# Fitting a nanobody to a strand edge and a helix

An exposed β-strand offers backbone hydrogen bonds, while a helix face calls for side chains of complementary shape. This site, on a flowering-plant protein containing the alpha-beta domain of large ribosomal subunit protein uL6, asks a nanobody to satisfy both at once. All structures and binding effects here are computed estimates, presumably reasonable but not measured.

Target: MEAKFFRFLKLVGVGYKARTEHEGRELFLKLGYSHEVQFTAPPGVRVFCFKPNIICCIGIDRDRVHQFAGAVRICKLHEKYKGKGLSYLEEPRPRLRAW

Starting nanobody: EVQLVESGGGVVQPGGSLRLSCAASGFTFSDYDMYWYRQAAGIERELIASISIGGNTNYVDSVKGRFTISRDNSENTMYLQMNSLRAEDTGLYYCAALRRTGNRIDLSNGGLYWGQGTLVTVSS

Structure prediction before any mutation:
Amino acid sequence: MEAKFFRFLKLVGVGYKARTEHEGRELFLKLGYSHEVQFTAPPGVRVFCFKPNIICCIGIDRDRVHQFAGAVRICKLHEKYKGKGLSYLEEPRPRLRAW
Amino acid sequence: EVQLVESGGGVVQPGGSLRLSCAASGFTFSDYDMYWYRQAAGIERELIASISIGGNTNYVDSVKGRFTISRDNSENTMYLQMNSLRAEDTGLYYCAALRRTGNRIDLSNGGLYWGQGTLVTVSS
Repeated sequence: MEAKFFRFLKLVGVGYKARTEHEGRELFLKLGYSHEVQFTAPPGVRVFCFKPNIICCIGIDRDRVHQFAGAVRICKLHEKYKGKGLSYLEEPRPRLRAW
Repeated sequence: EVQLVESGGGVVQPGGSLRLSCAASGFTFSDYDMYWYRQAAGIERELIASISIGGNTNYVDSVKGRFTISRDNSENTMYLQMNSLRAEDTGLYYCAALRRTGNRIDLSNGGLYWGQGTLVTVSS
């Protein structure tokens, strides 16, 4: 029995939209630039659009799902205006005490 | 093999300075955007600074004016100069590398790597 890991991202901004191709292997983001930002997911991670502004990264490898979702989130250049960009809908918080 | 090795962490008094290094090997360093993250005990890693392939930098508000990120592509190394350190800067500092070609980020075969972290402790 394999567990699947999920990470949801929300696109916040007028006209920001996401779409996927190749059965969730490719993710395209419209972020107000003149061109789309394109991601190719690593093995074992797939992306689907729950809504045009909500995406879900899914896979059996938690680290890869988190790494991919993190890469998507940080790719949007920092904007000075509040509320634009990508945010997590779910915030898993593992406790790390070894350091 | 791909490696990111952070160094330069240590114990320092409030108001002090440290310079962190992230030495990279096993990939074409100049094709990667580079990032510093930190993790305090009991919370998730947070992005604190980034430097693009073209040298554009970004910082979160809590470190602006105190931290400076830089990179030296000839040495395959990224740096974080940390000045005016505060107790809340204590944590494990990680570097990360993300391969990018223009507007395309291809993670199908590698392309996102993390270091193991270097510990920074700010205490009196």

Numbering is sequential along each chain and follows no antibody scheme. Residues belong to the binder unless labelled as the target's.

Initially, Asn103, Ile105 and Leu107 in the third binding loop, CDR3, pair backbone to backbone with target strand residues Gln38 and Thr40. Tyr35 in CDR1 and framework Tyr37 rest against target Ile74 on the helix.

## Step 1: S50M/L98I/L112A

Ser50 in CDR2 has no steady partner. In CDR3, Leu98 and Leu112 contact target Ala71, and Leu112 also meets target Gln67. The predicted effect is positive, and this variant becomes the baseline, the design that further substitutions build on.

The pose shifts: Met50 reaches target Ile74, Ile98 only grazes target Ala71, and Ala112 comes free. Tyr37 gains a hydrogen bond to the target Gln67 backbone, and framework Glu44 meets target His66. Methionine's hydrophobic reach may help, but the contributions cannot be separated.

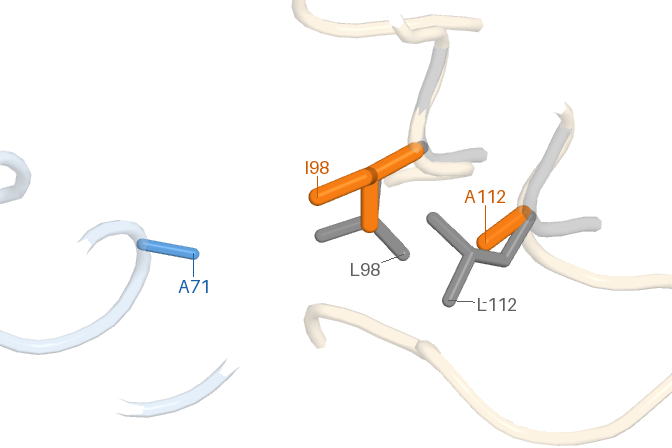
L112A and L98I near target Ala71, with the old binder laid onto the new pose, old side chains gray, new ones orange and target residues blue. Dashes in these pictures mark polar contacts in a single prediction; the description keeps to bonds found in a majority of the models.

## Step 2: M50S/N109K

Met50 lies against target Ile74, and Asn109 in CDR3 against target Pro43. The variant is predicted to bind far worse. No reliable pose emerges, though serine is plausibly too short and polar to replace methionine.

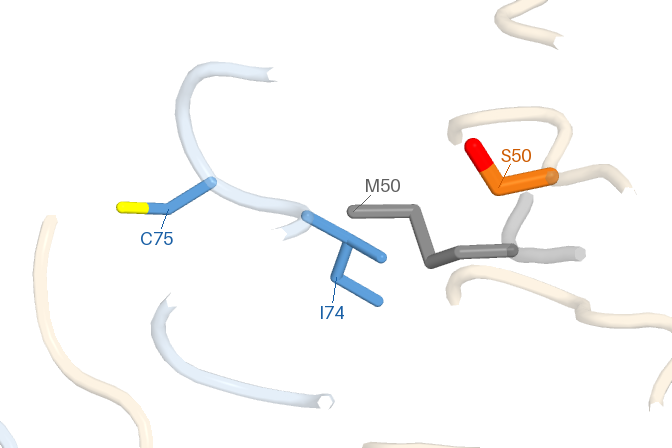
M50S beside target Ile74 and Cys75.

## Step 3: Y59F/L107N

Tyr59 in CDR2 brushes target Leu77, while Leu107 nestles against target Pro42 and Phe68. The pair underperforms in silico.

Phe59 still brushes its partner. Asn107 keeps leucine's contacts and adds a hydrogen bond to the target Thr40 backbone, but Tyr37 loses target Gln67. The new bond may not repay the cost of placing an amide among nonpolar groups.

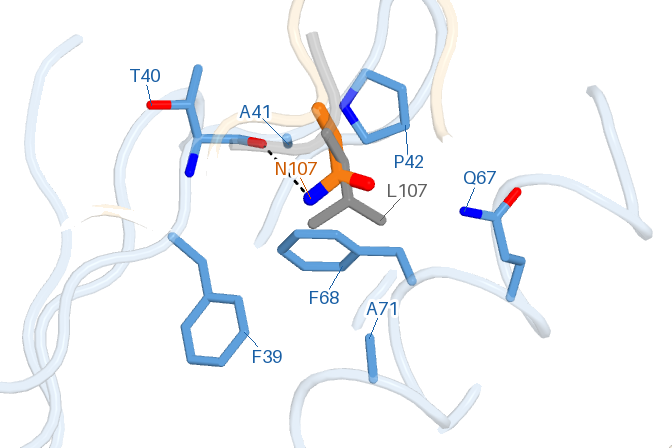
L107N among target Thr40, Ala41, Pro42 and Phe68.

## Step 4: M50S/L107V

Met50 covers target Ile74, and Leu107 covers target Pro42 and Phe68. The predicted effect is strongly negative. The pose is uncertain, but shortening both side chains probably weakens two hydrophobic contacts together.

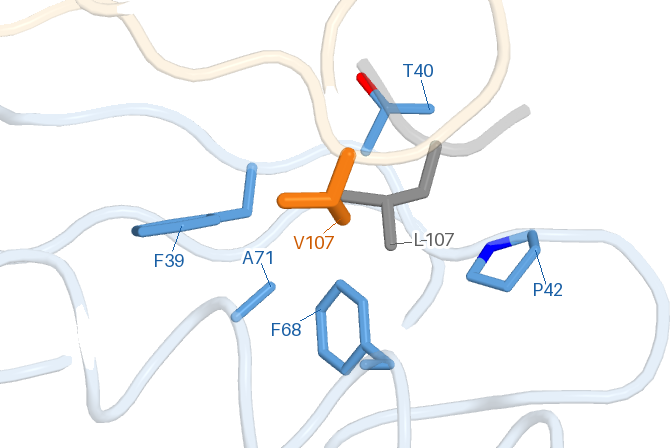
L107V near target Pro42 and Phe68.

## Step 5: S108R/N109K

In CDR3, Ser108 skims target Thr40 through Pro43, and Asn109 leans on target Pro43. These substitutions are predicted to impair binding greatly.

Arg108 meets target Thr40, Lys109 finds no lasting partner, and framework Arg45 loses its salt bridge to target Asp63. Adjacent long, positive side chains may unsettle the fit.

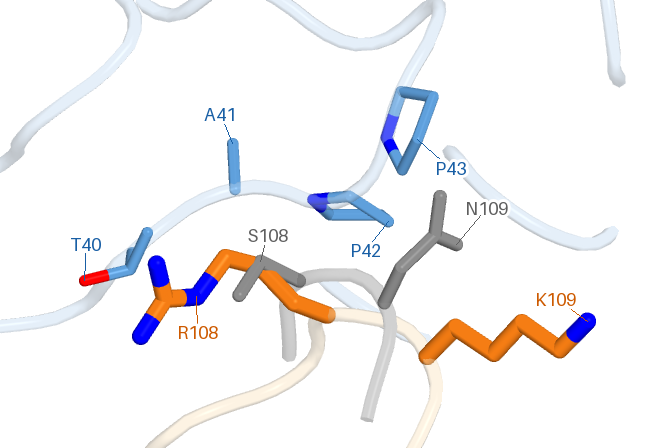
S108R and N109K along target Thr40 through Pro43.

## Step 6: M50S/A112L

Two starting residues return, replacing Met50, which contacts target Ile74, and the unengaged Ala112. The variant underperforms heavily in silico.

Ser50 has no steady contact and Leu112 only grazes target Gln67, while the Tyr37 hydrogen bond and Arg45 salt bridge disappear. L98I alone thus seems insufficient to explain the gain in step 1.

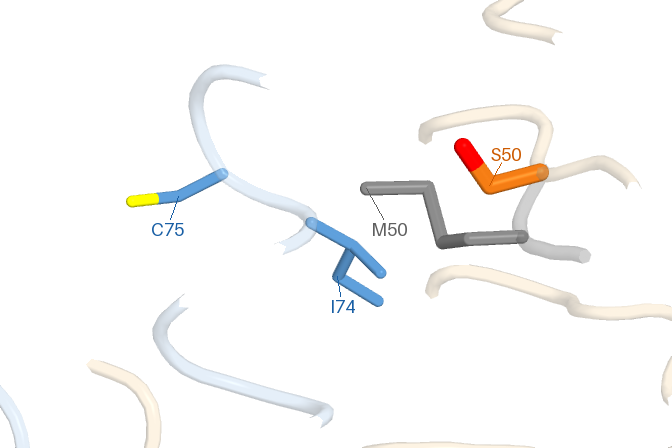
M50S facing target Ile74 and Cys75.

## Step 7: M50S/L107I

Met50 again starts against target Ile74, and Leu107 against target Pro42 and Phe68. Predicted binding is far worse, with no dependable pose. Isoleucine preserves hydrophobicity, so suspicion falls on Ser50, although altered branching at 107 may contribute.

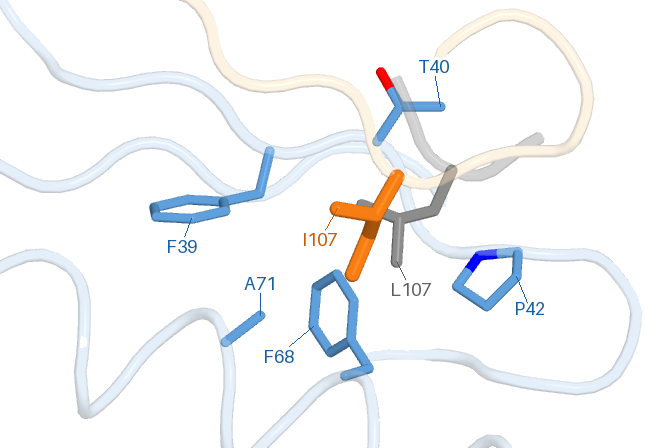
L107I near target Pro42 and Phe68.

## Step 8: M50Y/I105L

Met50 touches target Ile74, while Ile105 pairs with the strand and contacts target Phe39. The predicted effect is negative.

Both replacements keep these contacts, and others form elsewhere, but Arg45 loses its salt bridge. The different shapes may reseat the framework less favorably.

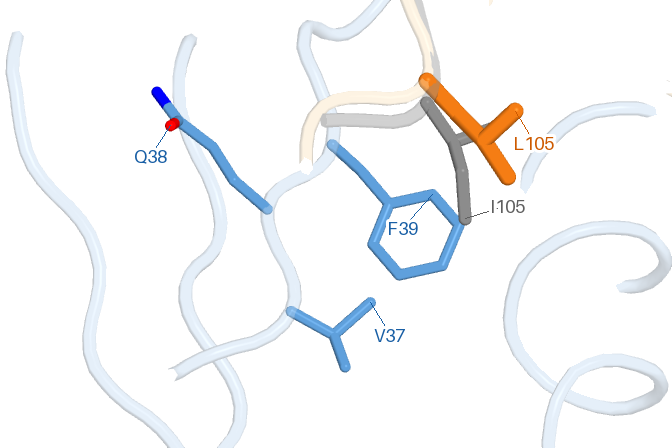
I105L beside target Val37, Gln38 and Phe39.

## Step 9: N103P/I105L/D106G

Asn103 hydrogen-bonds to target His35 and Gln38, Ile105 contacts target Phe39, and neighboring Asp106 grazes target Thr40. The trio is predicted to impair binding severely.

No trustworthy pose results. Proline lacks a backbone NH and glycine adds flexibility, so either could disrupt strand pairing.

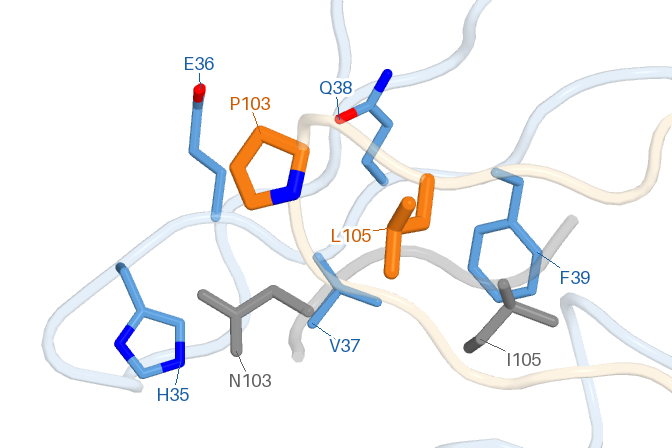
N103P and I105L along target His35 through Phe39, with the variant laid onto the earlier pose.

## Step 10: I105Q/L107Y/N109M

Ile105 contacts target Phe39, Leu107 target Pro42 and Phe68, and Asn109 target Pro43. This variant is predicted to bind much worse.

All those contacts survive, and Tyr107 adds target Phe39 and Ala71, so contacts do not explain the result. Glutamine's polarity or tyrosine's bulk may be costly.

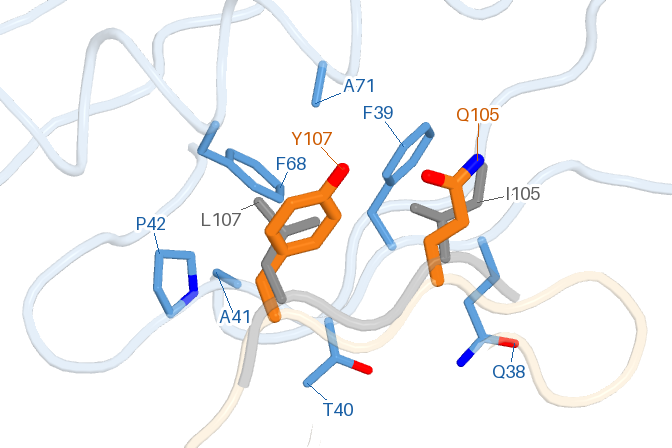
L107Y and I105Q around target Phe39, Pro42, Phe68 and Ala71.

## Step 11: M50Y/Y59F/S108N

Met50 rests on target Ile74, Tyr59 brushes target Leu77, and Ser108 skims target Thr40 through Pro43. In silico, the combination underperforms by a wide margin.

Phe59 and Asn108 remain peripheral, while Tyr50 has no steady contact. That lost packing may outweigh a new salt bridge from Arg104 to target Glu26.

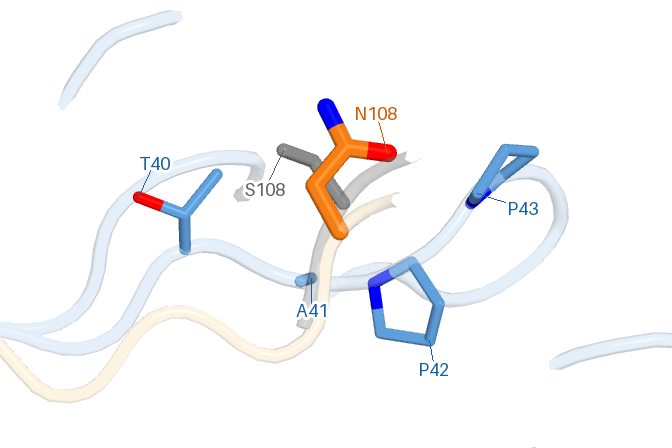
S108N alongside target Thr40 through Pro43.

## Step 12: M50S/A112Y

Met50 meets target Ile74, whereas Ala112 has no regular partner. The predicted effect is large and negative.

Tyr112 reaches target Gln67, but Tyr37 loses that residue and Ser50 is disengaged. As in step 6, bulk at 112 apparently cannot make up for removing methionine.

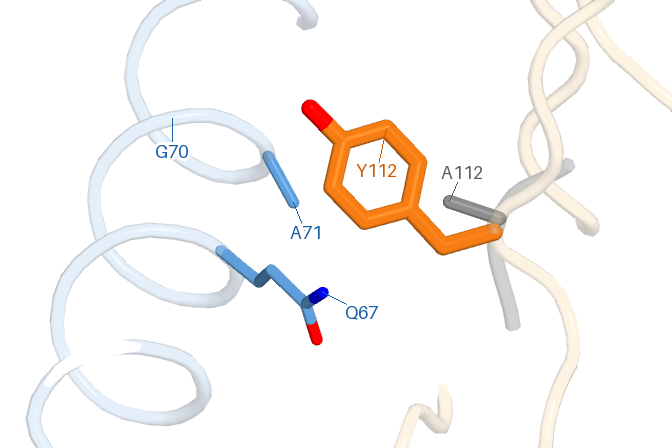
A112Y near target Gln67, Gly70 and Ala71, with the old binder laid onto the new pose.

## Step 13: N103E/S108Y

Asn103 bonds to target His35 and Gln38, and Ser108 lightly touches target Thr40 through Pro43. The pair is predicted to bind far worse. With no reliable pose, the loss of asparagine's amide and crowding by tyrosine are only possible causes.

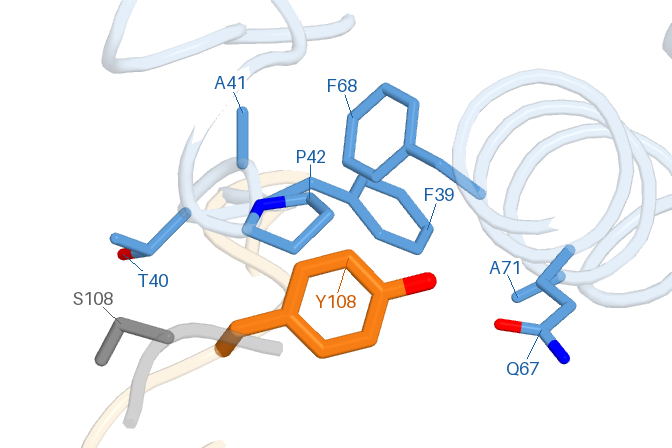
S108Y near target Thr40, Pro42 and Phe68, with the variant laid onto the earlier pose.

## Step 14: Y35R/I105L

Tyr35 lies over target Ala71 and Ile74, and Ile105 over target Phe39. The substitutions are predicted to impair binding sharply. The complex cannot be placed confidently, but arginine's charge probably suits this nonpolar helix patch poorly.

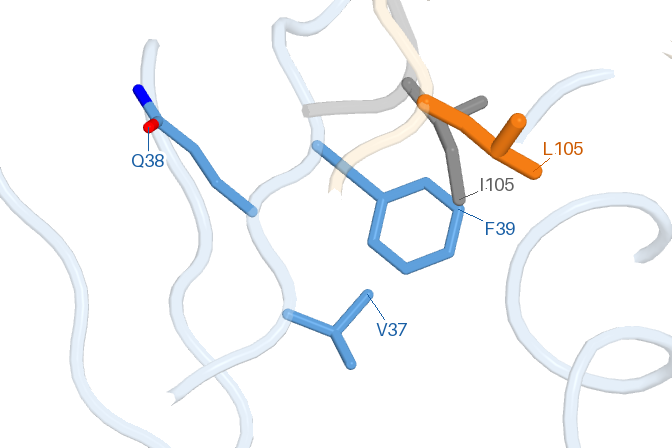
I105L by target Val37 through Phe39, with the variant laid onto the earlier pose.

## Step 15: Y35L/Y59F/L107V

Tyr35 contacts target Ala71 and Ile74, Tyr59 grazes target Leu77, and Leu107 meets target Pro42 and Phe68. The variant underperforms severely in silico. Its pose is unresolved, though smaller side chains at 35 and 107 may leave gaps.

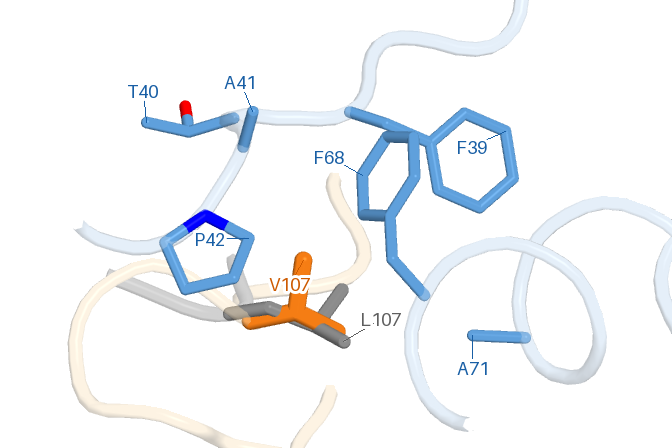
L107V among target Phe39, Pro42 and Phe68.

## Step 16: N103K/R104M/L107Y

Asn103 bonds to target His35 and Gln38, Arg104 bonds to target Thr40, and Leu107 contacts target Pro42 and Phe68. The predicted effect is strongly negative.

Met104 and Tyr107 touch more of the target, but the hydrogen bonds at 103 and 104 vanish, along with the Tyr37 bond and Arg45 salt bridge. Extra packing seems a poor exchange for these polar links.

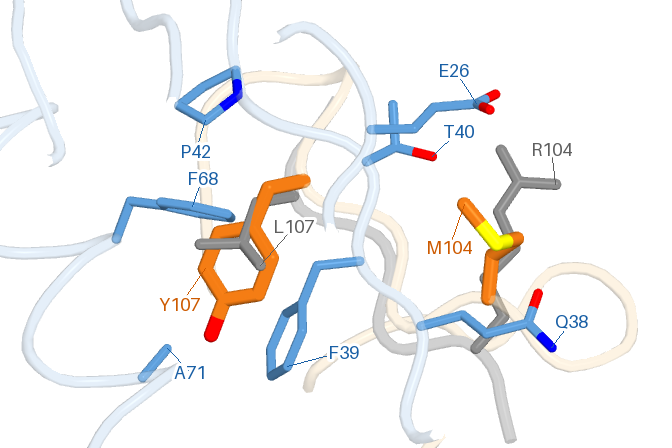
L107Y and R104M around target Glu26, Gln38, Thr40 and Phe68.

## Step 17: S30D/D106T

Ser30 in CDR1 has no steady contact, and Asp106 just reaches target Thr40. Predicted binding is much worse.

The replacements are equally peripheral, but Asn103 loses its hydrogen bond to target His35. An indirect effect on the loop is possible, although the contacts hardly explain so large a drop.

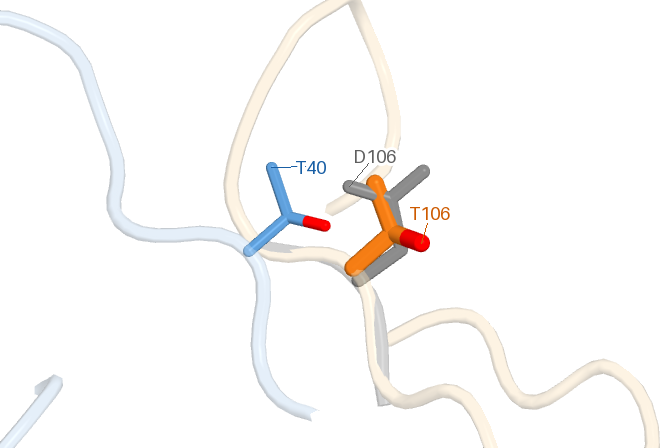
D106T beside target Thr40.

## Step 18: D33N/N109K

Asp33 in CDR1 has no lasting partner, and Asn109 leans on target Pro43. The variant outperforms the baseline in silico and replaces it.

Asn33 remains unengaged and Lys109 merely grazes target Pro43, so contacts leave the gain unexplained. N109K also appears in steps 2 and 5, suggesting that those losses depend on the accompanying substitutions.

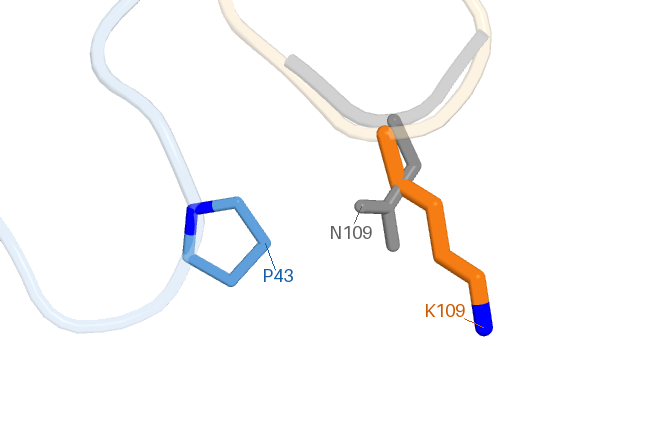
N109K beside target Pro43.

## Step 19: N58K/T101E

Asn58 in CDR2 contacts target Ile74 and hydrogen-bonds to its backbone, while Thr101 in CDR3 has no steady partner. The pair is predicted to improve binding and is kept.

Lys58 still contacts target Ile74 but bonds to the target Cys75 backbone. Glu101 stays unengaged, and Tyr35 loses target Ile74. Lysine may suit the exposed carbonyls at the helix end, though its effect is not isolated.

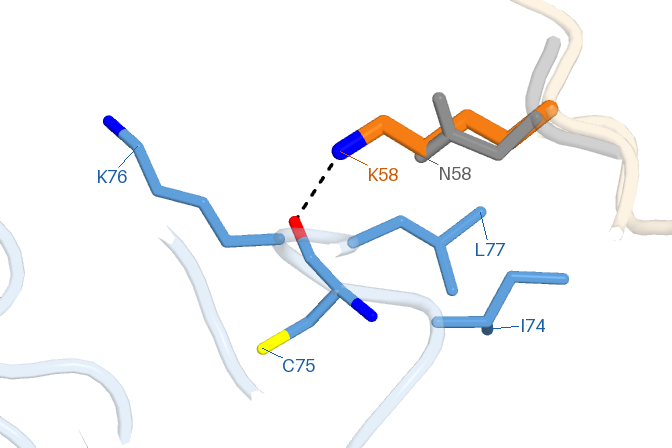
N58K near target Ile74 through Leu77.

## What the target asks of a binder

The best design carries D33N/S50M/N58K/L98I/T101E/N109K/L112A. It is predicted to bind far better than the start, with a confidently modelled interface.

Final nanobody: EVQLVESGGGVVQPGGSLRLSCAASGFTFSDYNMYWYRQAAGIERELIAMISIGGNTKYVDSVKGRFTISRDNSENTMYLQMNSLRAEDTGLYYCAAIRREGNRIDLSKGGAYWGQGTLVTVSS

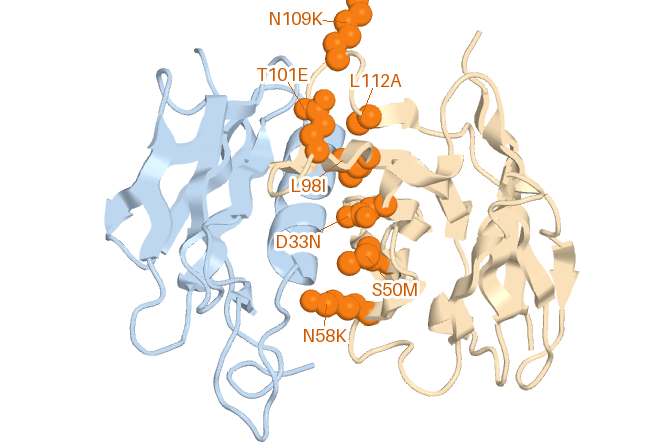
The final complex, with the target pale blue, the binder pale orange and side chains that differ from the start as orange spheres.

Along the strand, the predictions favor backbone pairing through Asn103, Ile105 and Leu107. They favor hydrogen-bonding side chains at 103 and 104, facing target His35 and Thr40, and medium-sized aliphatic ones at 105 and 107, facing target Phe39, Pro42 and Phe68.

Along the helix, they favor flexible, hydrophobic Met50 and long Lys58 around target Ile74, with aromatic Tyr35 retained. The framework supplies packing through Tyr37, Leu47 and Trp114, plus salt bridges from Glu44 to target Arg7 and Arg62 and from Arg45 to target Asp63.

The predictions disfavor variants with serine or tyrosine at 50, larger residues at 108, proline or glycine in the paired strand, or polar residues at 105 and 107. Even conservative swaps at those two positions appear only in poorer variants. Because every step combines substitutions, these preferences remain inferences, and added contacts alone do not ensure better predicted binding.